Mutating an antibody against an RCK N-terminal domain

The antibody covered a patch of its target, an RCK N-terminal domain-containing protein from Actinomycetes, where a largely nonpolar helix lay beside a strand bearing two arginines. Nothing was measured in a lab: every structure and outcome here was computed.

Target: MSGLTVVVGYGNAALDVLRHLPLCDDVVVLDQDPIALTGAIANGARVVRGDGRDLCELRHAGVQFAGKVVVAVPDDQDGMQITLAARSLNRSAVVVAAVREPANQDLFARLGADEVFVHRCAKEQLP

Starting antibody Fv: VH: EVQLVESGGGLVQPGGSLRLSCAASGFTFSDADMHWVRQAPGKGLEWVASILIALGIISYADSVKGRFTISADTSKNTAYLQMNSLRAEDTAVYYCARVQEYEDRDGYLTLAILYWGQGTLVTVSS VL: DIQMTQSPSSLSASVGDRVTITCRASQSVYDYLAWYQQKPGKAPKLLIYSATKLQSGVPSRFSGSRSGTDFTLTISSLQPEDFATYYCQQMKGKPTFGQGTKVEIK

Predicted structure:
Amino acid sequence: MSGLTVVVGYGNAALDVLRHLPLCDDVVVLDQDPIALTGAIANGARVVRGDGRDLCELRHAGVQFAGKVVVAVPDDQDGMQITLAARSLNRSAVVVAAVREPANQDLFARLGADEVFVHRCAKEQLP
Amino acid sequence: EVQLVESGGGLVQPGGSLRLSCAASGFTFSDADMHWVRQAPGKGLEWVASILIALGIISYADSVKGRFTISADTSKNTAYLQMNSLRAEDTAVYYCARVQEYEDRDGYLTLAILYWGQGTLVTVSS
Amino acid sequence: DIQMTQSPSSLSASVGDRVTITCRASQSVYDYLAWYQQKPGKAPKLLIYSATKLQSGVPSRFSGSRSGTDFTLTISSLQPEDFATYYCQQMKGKPTFGQGTKVEIK
Repeated sequence: MSGLTVVVGYGNAALDVLRHLPLCDDVVVLDQDPIALTGAIANGARVVRGDGRDLCELRHAGVQFAGKVVVAVPDDQDGMQITLAARSLNRSAVVVAAVREPANQDLFARLGADEVFVHRCAKEQLP
Repeated sequence: EVQLVESGGGLVQPGGSLRLSCAASGFTFSDADMHWVRQAPGKGLEWVASILIALGIISYADSVKGRFTISADTSKNTAYLQMNSLRAEDTAVYYCARVQEYEDRDGYLTLAILYWGQGTLVTVSS
Repeated sequence: DIQMTQSPSSLSASVGDRVTITCRASQSVYDYLAWYQQKPGKAPKLLIYSATKLQSGVPSRFSGSRSGTDFTLTISSLQPEDFATYYCQQMKGKPTFGQGTKVEIK
């Protein structure tokens, strides 16, 4: 099992998922917002500023080597795009998606998410 | 121009309380990652507490947890350190500090404290 | 918490000497390491960020390096104004400082 978890989109949804991860995992956070990245550093993560919809930026964050990928962006359309991209880069990783609209759960699963849970927050903010 | 001005230091008895203030200007305070760092006379630097204001993320050193509370008032551009149950070992100059973000060409982000206040002295004397 | 072990605690050197100060982290902090200079009665001044990168306005005789969890600040040719105490600080999670190194000019 790879000890790398890549988190795309850092906020309350990502934190809910991360509470259940082994403490020994290395975590890389990919987010466009430098304030979110500052929060991730405060929680011990390595951070990369970037757009998770871009395959090159997902590779740069190490998705192809990850044991787990967490897709927790606030926009479900973006989340579905990122889920598909992450699965195309890594067939074996456990892909966990935080889904905002319950109606989208089945589509996330079809696009490659192994685990899906609903986090109904219109704006992603850390606690 | 970034300015950080601490105030509220003074002499206090053990078990007492004191509130430090850090008036900030020259940057967007609501986005800031603000820290308190202290230095006992003749000793090294010790990180005390931090607040990432926009996200409400607060951390404390184990030596002060449960006794000190960091907060910020964005309407006054001021960070605070409420110090309760003070002990002689809390005697120090207290600095207010602001973290700067650094991004490389590959998007990797790191942090360092770039801006420091002048410090305010807290003396806890029995 | 991550402990930073800084050495030496003090050193004496002559103007023009090459000076090396080390910090060792108790676990990986990546390149989340800064170096500060502090003169008596003054707030610290940032010298190096990201373990190796020189802050704007800092003389090029200062440099930082990293090997795993070992970090080094080097002053290539010590000047009289470099008499100060130097601190490392890691910024992963709760930011912690090394104990400091006092540099005295012989």

Numbering runs sequentially along each chain. Antibody residues are marked heavy-chain or light-chain, and all others belong to the target. Each trial was compared with the working design, the best one so far.

Trial 1. Heavy-chain tyrosine 108 was changed to glycine and light-chain tyrosine 32 to methionine. The first had packed against Arg46, Val48 and His60; the second had touched Ile41 and hydrogen-bonded to the backbone of Ala45 and Val47. According to the prediction, the antibody became far worse at holding the target. No reliable pose emerged, plausibly because two broad rings and a bonding hydroxyl vanished together.

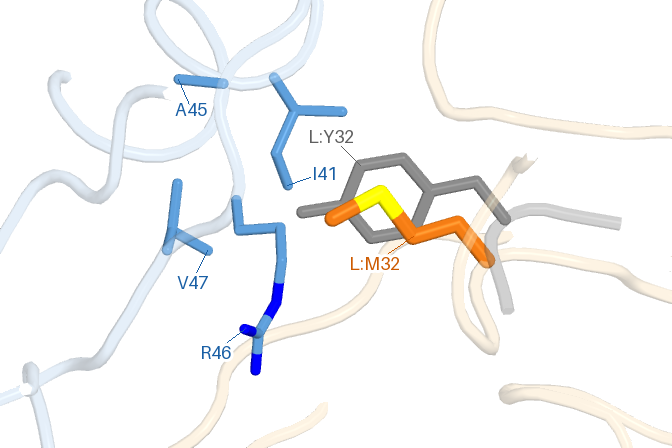
Light-chain tyrosine 32 to methionine near Ile41, Ala45 and Val47, with the old side chain gray, the new orange and target residues blue. These views use one predicted model apiece and draw its polar contacts as dashes; only those that persist from model to model count as bonds in the text.

Trial 2. Heavy-chain leucine 55, resting on Ile35, became isoleucine, and heavy-chain isoleucine 57, grazing Gly39, became proline. The predicted effect on binding was detrimental. Ile35 stayed covered and the proline met Pro127, but light-chain Asp31 lost its salt bridge to Arg46. Proline's rigidity may have distorted the loop.

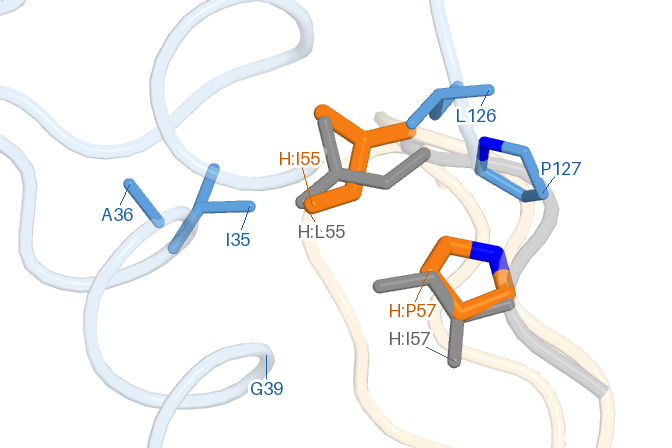
Heavy-chain leucine 55 to isoleucine and isoleucine 57 to proline, near Ile35, Gly39 and Pro127.

Trial 3. Heavy-chain leucine 52, lying against Ile35 and Thr38, became tyrosine, and light-chain tyrosine 30, against Arg46, became phenylalanine. The modelled complex bound far less tightly than the working design. Its arrangement was uncertain, so crowding at the helix and the missing hydroxyl both remained possible causes.

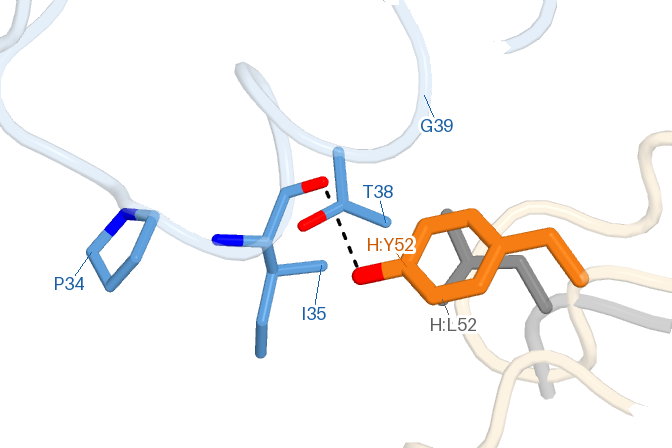
Heavy-chain leucine 52 to tyrosine, near Ile35 and Thr38.

Trial 4. Heavy-chain leucine 55, on Ile35, again became isoleucine, while light-chain tyrosines 30 and 32, which had met Arg46 and the Ala45 and Val47 backbone respectively, became phenylalanine. With these mutations, predicted binding appeared greatly diminished. The antibody found no dependable placement, perhaps because phenylalanine keeps the ring but cannot make tyrosine's hydrogen bonds.

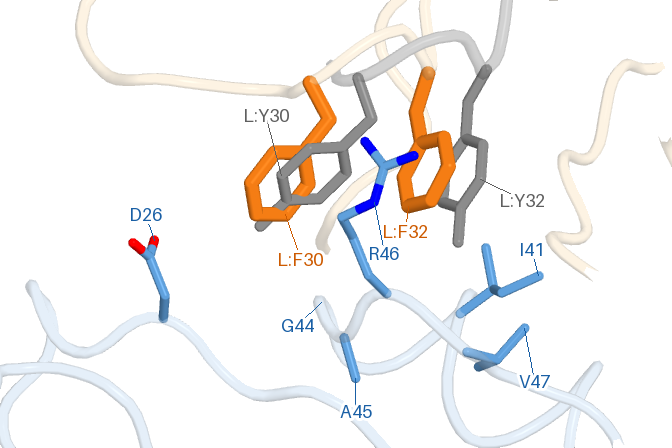
Light-chain tyrosines 30 and 32 to phenylalanine, near Asp26, Ala45, Arg46 and Val47.

Trial 5. Heavy-chain aspartate 33, against Thr38, became phenylalanine. Heavy-chain isoleucine 58 became threonine and heavy-chain valine 99 became alanine; neither had steadily touched the target. The prediction made this variant better at holding the target, and it became the working design. The new ring covered Thr38 and Ala42, and heavy-chain Glu101 gained a hydrogen bond to Thr38. A nonpolar ring probably suited this helix face better than a charge, though the other two mutations, still out of contact, could have helped indirectly.

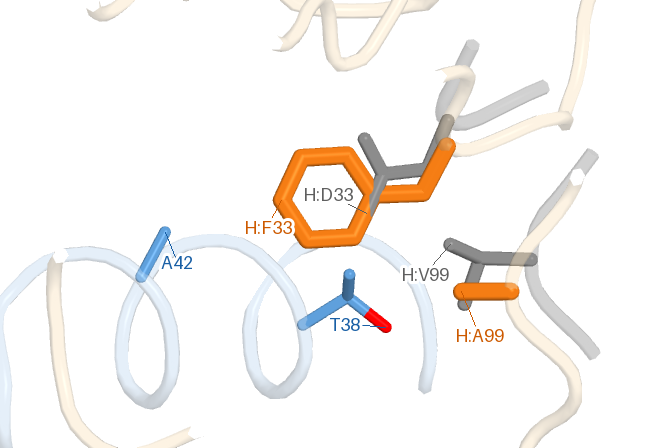
Heavy-chain aspartate 33 to phenylalanine and valine 99 to alanine, with Thr38 and Ala42.

Trial 6. Heavy-chain tyrosine 108 became valine, heavy-chain leucine 109 isoleucine, and light-chain lysine 92 alanine. They had touched, respectively, Arg46, Val48 and His60; Leu37 and Val47; and Gly44. The computed effect on binding was strongly detrimental. No trustworthy complex formed, possibly because valine was too short to span the surface the tyrosine had covered.

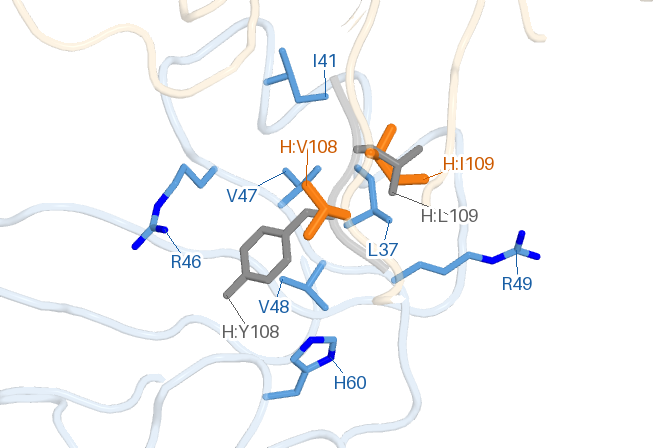
Heavy-chain tyrosine 108 to valine and leucine 109 to isoleucine, near Leu37, Val47, Val48 and His60.

Trial 7. Heavy-chain glycine 107, bonded backbone to backbone with Arg49, became threonine, and heavy-chain leucine 111, on Thr38 and Ile41, became phenylalanine. The complex was predicted to be much weaker than the working design. Its geometry was unresolved; threonine's branching may have strained the loop, or the ring may have crowded the helix.

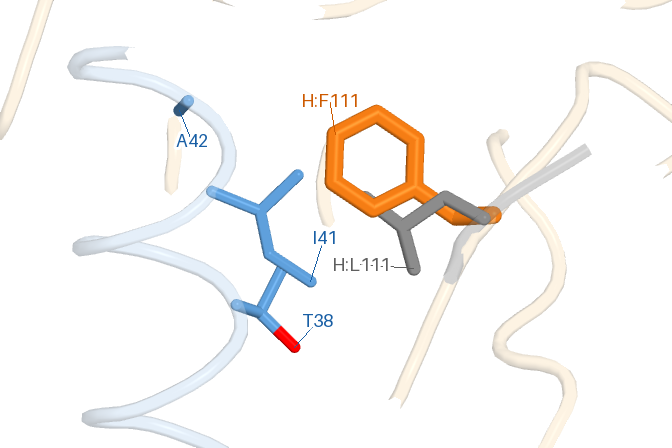
Heavy-chain leucine 111 to phenylalanine, near Thr38, Ile41 and Ala42.

Trial 8. Heavy-chain leucine 55, on Ile35, became arginine, and heavy-chain isoleucine 57, brushing Gly39, became glutamate. In their presence, modelled binding appeared enhanced, and both were carried forward. Arginine packed along Ile35 and Ala36 and hydrogen-bonded to the Tyr10 backbone, while glutamate stayed peripheral. A long stem with a polar tip probably suited this edge of the patch, although arginine was not tested alone.

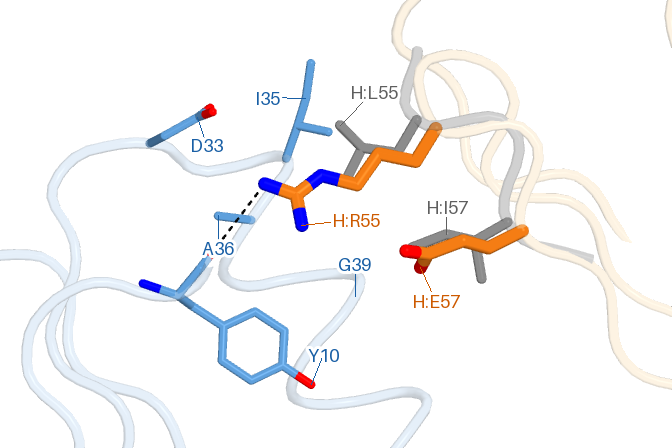
Heavy-chain leucine 55 to arginine and isoleucine 57 to glutamate, near Tyr10, Ile35, Ala36 and Gly39.

Trial 9. Heavy-chain leucine 109, touching Leu37 and Val47, became phenylalanine, and light-chain glycine 93, backbone-bonded to Ile41, became arginine. According to the prediction, the antibody held the target less well. The ring added Pro34 but lost leucine's backbone bond to Val47. Arginine merely skimmed the helix end, giving up the Ile41 bond, and light-chain Tyr32 lost its bond to Ala45. The lost bonds may have outweighed the extra packing.

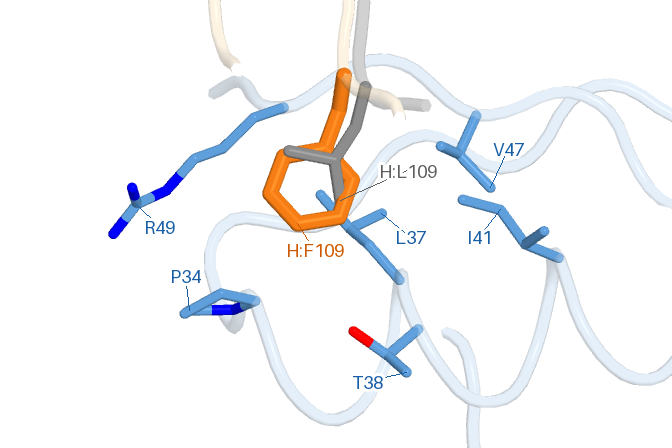
Heavy-chain leucine 109 to phenylalanine, near Pro34, Leu37 and Val47.

Trial 10. Heavy-chain aspartate 31, on Ile35, became glycine, and light-chain tyrosine 32, bonded to Ala45 and Val47, became phenylalanine. The predicted effect on binding was highly unfavorable. Glycine hardly reached Ile35, and phenylalanine packed against Ile41, Ala45 and Arg46 without either hydrogen bond. This suggested that the ring alone could not replace tyrosine, though glycine may have shared the blame.

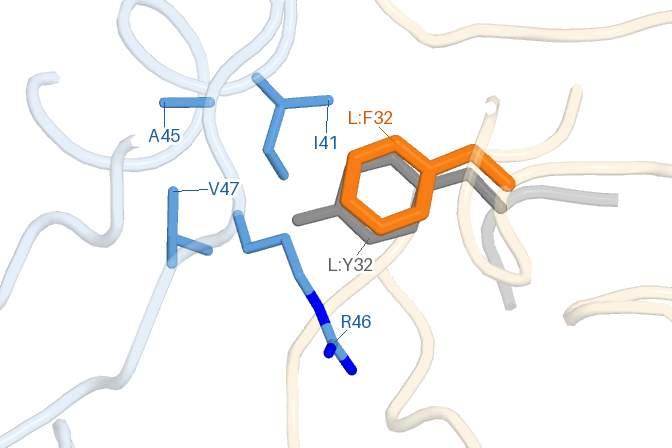
Light-chain tyrosine 32 to phenylalanine, near Ile41, Ala45, Arg46 and Val47.

Trial 11. Heavy-chain arginine 55, which had reached Tyr10, Ile35 and Ala36, reverted to leucine, and heavy-chain glycine 107, paired with Arg49, became glutamine. The modelled complex bound about as tightly as the working design, which was retained. Leucine touched only Ile35, while glutamine kept the backbone pairing and added packing and another hydrogen bond at Arg49. A loss and a gain may have cancelled.

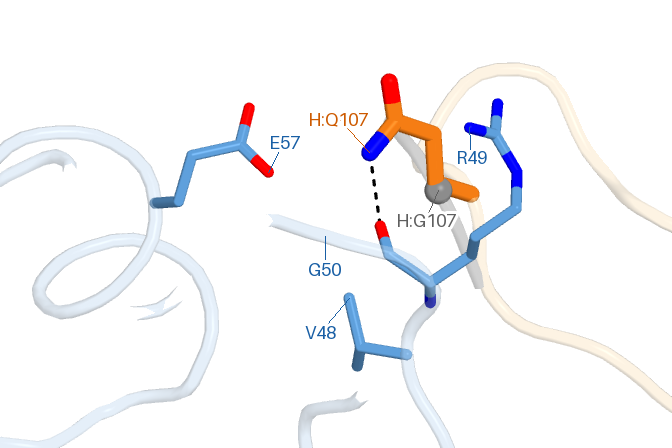
Heavy-chain glycine 107 to glutamine, near Val48, Arg49 and Glu57.

Trial 12. Heavy-chain leucine 52 became tyrosine and heavy-chain alanine 54 valine; both had touched Ile35. Light-chain aspartate 31, now barely meeting Arg46, became asparagine. With these mutations, computed binding appeared sharply diminished. Tyrosine bonded to the Ile35 backbone and valine kept its contact, but asparagine had no steady partner. Heavy-chain Asp31 lost Ile35 and heavy-chain Arg55 lost Tyr10, suggesting that the added bulk displaced its neighbors.

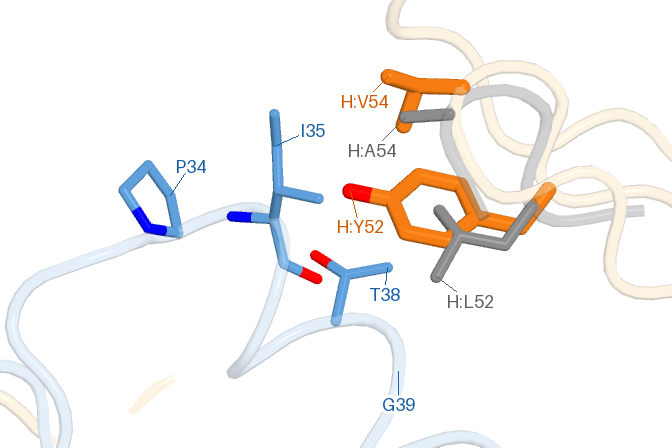
Heavy-chain leucine 52 to tyrosine and alanine 54 to valine, near Ile35 and Thr38.

Trial 13. Heavy-chain leucine 52, on Ile35 and Thr38, became alanine; heavy-chain leucine 109, on Leu37 and Val47, became isoleucine; and light-chain tyrosine 32, bonded to Ala45 and Val47, became proline. The prediction made the antibody far worse at holding the target. Alanine scarcely reached the helix, isoleucine traded Leu37 for Arg49, and proline lost steady contact. The pose shifted, probably for lack of these supports, breaking heavy-chain Glu103's salt bridge to Arg49.

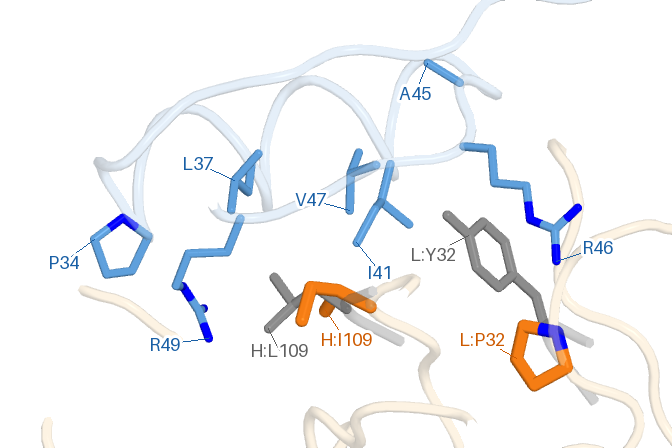
Heavy-chain leucine 109 to isoleucine and light-chain tyrosine 32 to proline, near Leu37, Ile41, Val47 and Arg49.

Trial 14. Heavy-chain leucine 111, on Thr38 and Ile41, became tryptophan, and light-chain tyrosine 32, also on Ile41, became phenylalanine. The modelled effect on binding was severely detrimental. Tryptophan lost Thr38, phenylalanine lost Ile41 and both hydrogen bonds, and Arg49 switched its salt bridge from heavy-chain Glu103 to heavy-chain Glu101. Extra bulk and the missing hydroxyl may both have unsettled the fit.

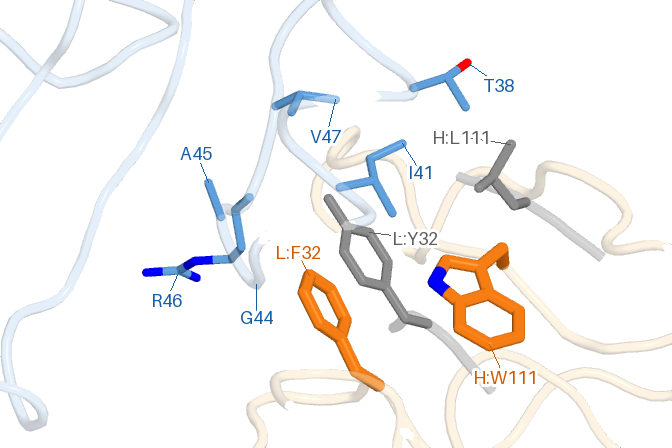
Heavy-chain leucine 111 to tryptophan and light-chain tyrosine 32 to phenylalanine, near Thr38, Ile41, Ala45 and Arg46.

Trial 15. Heavy-chain glutamate 101, by now only grazing Thr38, became glutamine, and heavy-chain glycine 107, paired with Arg49, became asparagine. The complex was predicted to bind more tightly, and it became the working design. Glutamine hydrogen-bonded to Thr38 and the Pro34 backbone, while asparagine kept the pairing and packed against Arg49. Either could have helped: an amide can donate to a backbone carbonyl, unlike a carboxylate, and asparagine offered surface that glycine lacked.

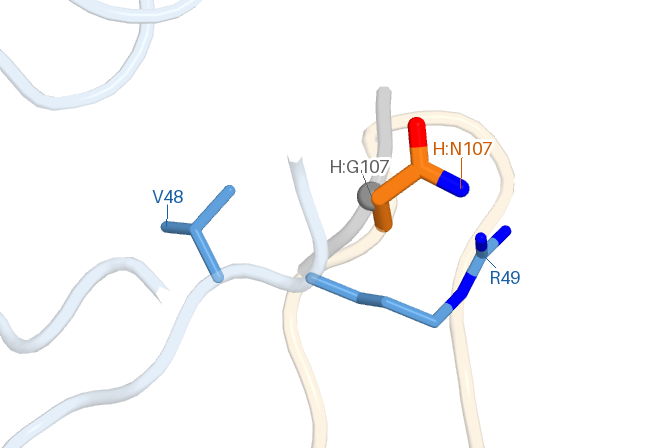
Heavy-chain glycine 107 to asparagine, near Val48 and Arg49.

Trial 16. Heavy-chain leucine 109, on Leu37 and Val47, became phenylalanine, and light-chain lysine 92, on Gly44, became methionine. In their presence, predicted binding appeared essentially unaffected, and neither was kept. Methionine still touched Gly44. Phenylalanine added Pro34 and Ile41 but again lost the Val47 backbone bond, and heavy-chain Gln101 lost its Pro34 bond, so gains and losses may have balanced.

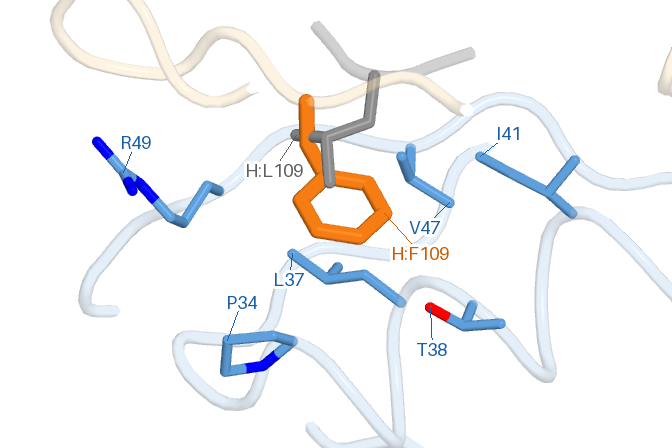
Heavy-chain leucine 109 to phenylalanine, near Pro34, Leu37, Ile41 and Val47.

Trial 17. Heavy-chain aspartate 31, on Ile35, became asparagine; heavy-chain phenylalanine 33, on Thr38 and Ala42, became isoleucine; and light-chain tyrosine 30, on Arg46 and bonded to Asp26, became alanine. According to the prediction, the antibody held the target much less well. Asparagine kept Ile35, but the Ala42 contact and Asp26 bond disappeared. The smaller side chains probably fell short of these partners.

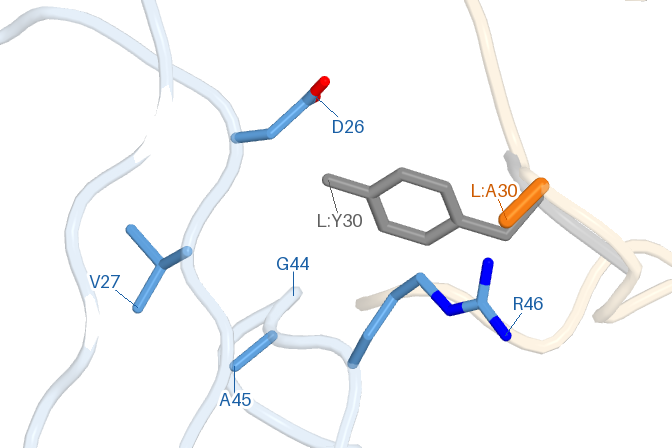
Light-chain tyrosine 30 to alanine, near Asp26 and Arg46.

The best design came from trial 15 and included the mutations of trials 5 and 8, all in the heavy chain. Its interface was confidently modelled, and it was predicted to bind far better than the starting antibody.

Final antibody: VH: EVQLVESGGGLVQPGGSLRLSCAASGFTFSDAFMHWVRQAPGKGLEWVASILIARGETSYADSVKGRFTISADTSKNTAYLQMNSLRAEDTAVYYCARAQQYEDRDNYLTLAILYWGQGTLVTVSS VL: DIQMTQSPSSLSASVGDRVTITCRASQSVYDYLAWYQQKPGKAPKLLIYSATKLQSGVPSRFSGSRSGTDFTLTISSLQPEDFATYYCQQMKGKPTFGQGTKVEIK

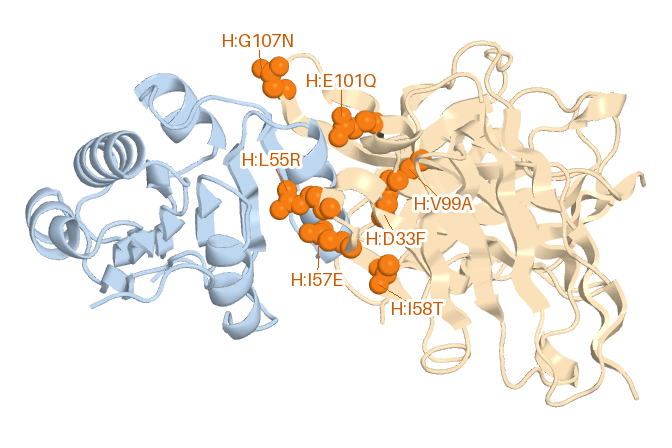
The final complex, with the target pale blue, the antibody pale orange and the changed side chains as orange spheres.

Because mutations always came in groups, preferences at single positions remained inferences. Along the helix from Ile35 to Ala42, the predictions favored nonpolar cover of the right size: phenylalanine at heavy-chain 33, leucine at heavy-chain 52 and 111, and alanine at heavy-chain 54. Polar partners suited its edges, with heavy-chain Arg55 reaching Tyr10 and heavy-chain Gln101 bonding to Pro34 and Thr38.

Along the strand, they favored backbone pairing by heavy-chain Asn107 and Leu109, an acidic heavy-chain Glu103 opposite Arg49, and tyrosines at heavy-chain 108 and light-chain 30 and 32, which combined packing with hydrogen bonds. Light-chain Gly93 supplied a backbone bond to Ile41. The predictions argued against replacing any of those tyrosines, enlarging heavy-chain 52 or 111, and trading backbone hydrogen bonds for bulk.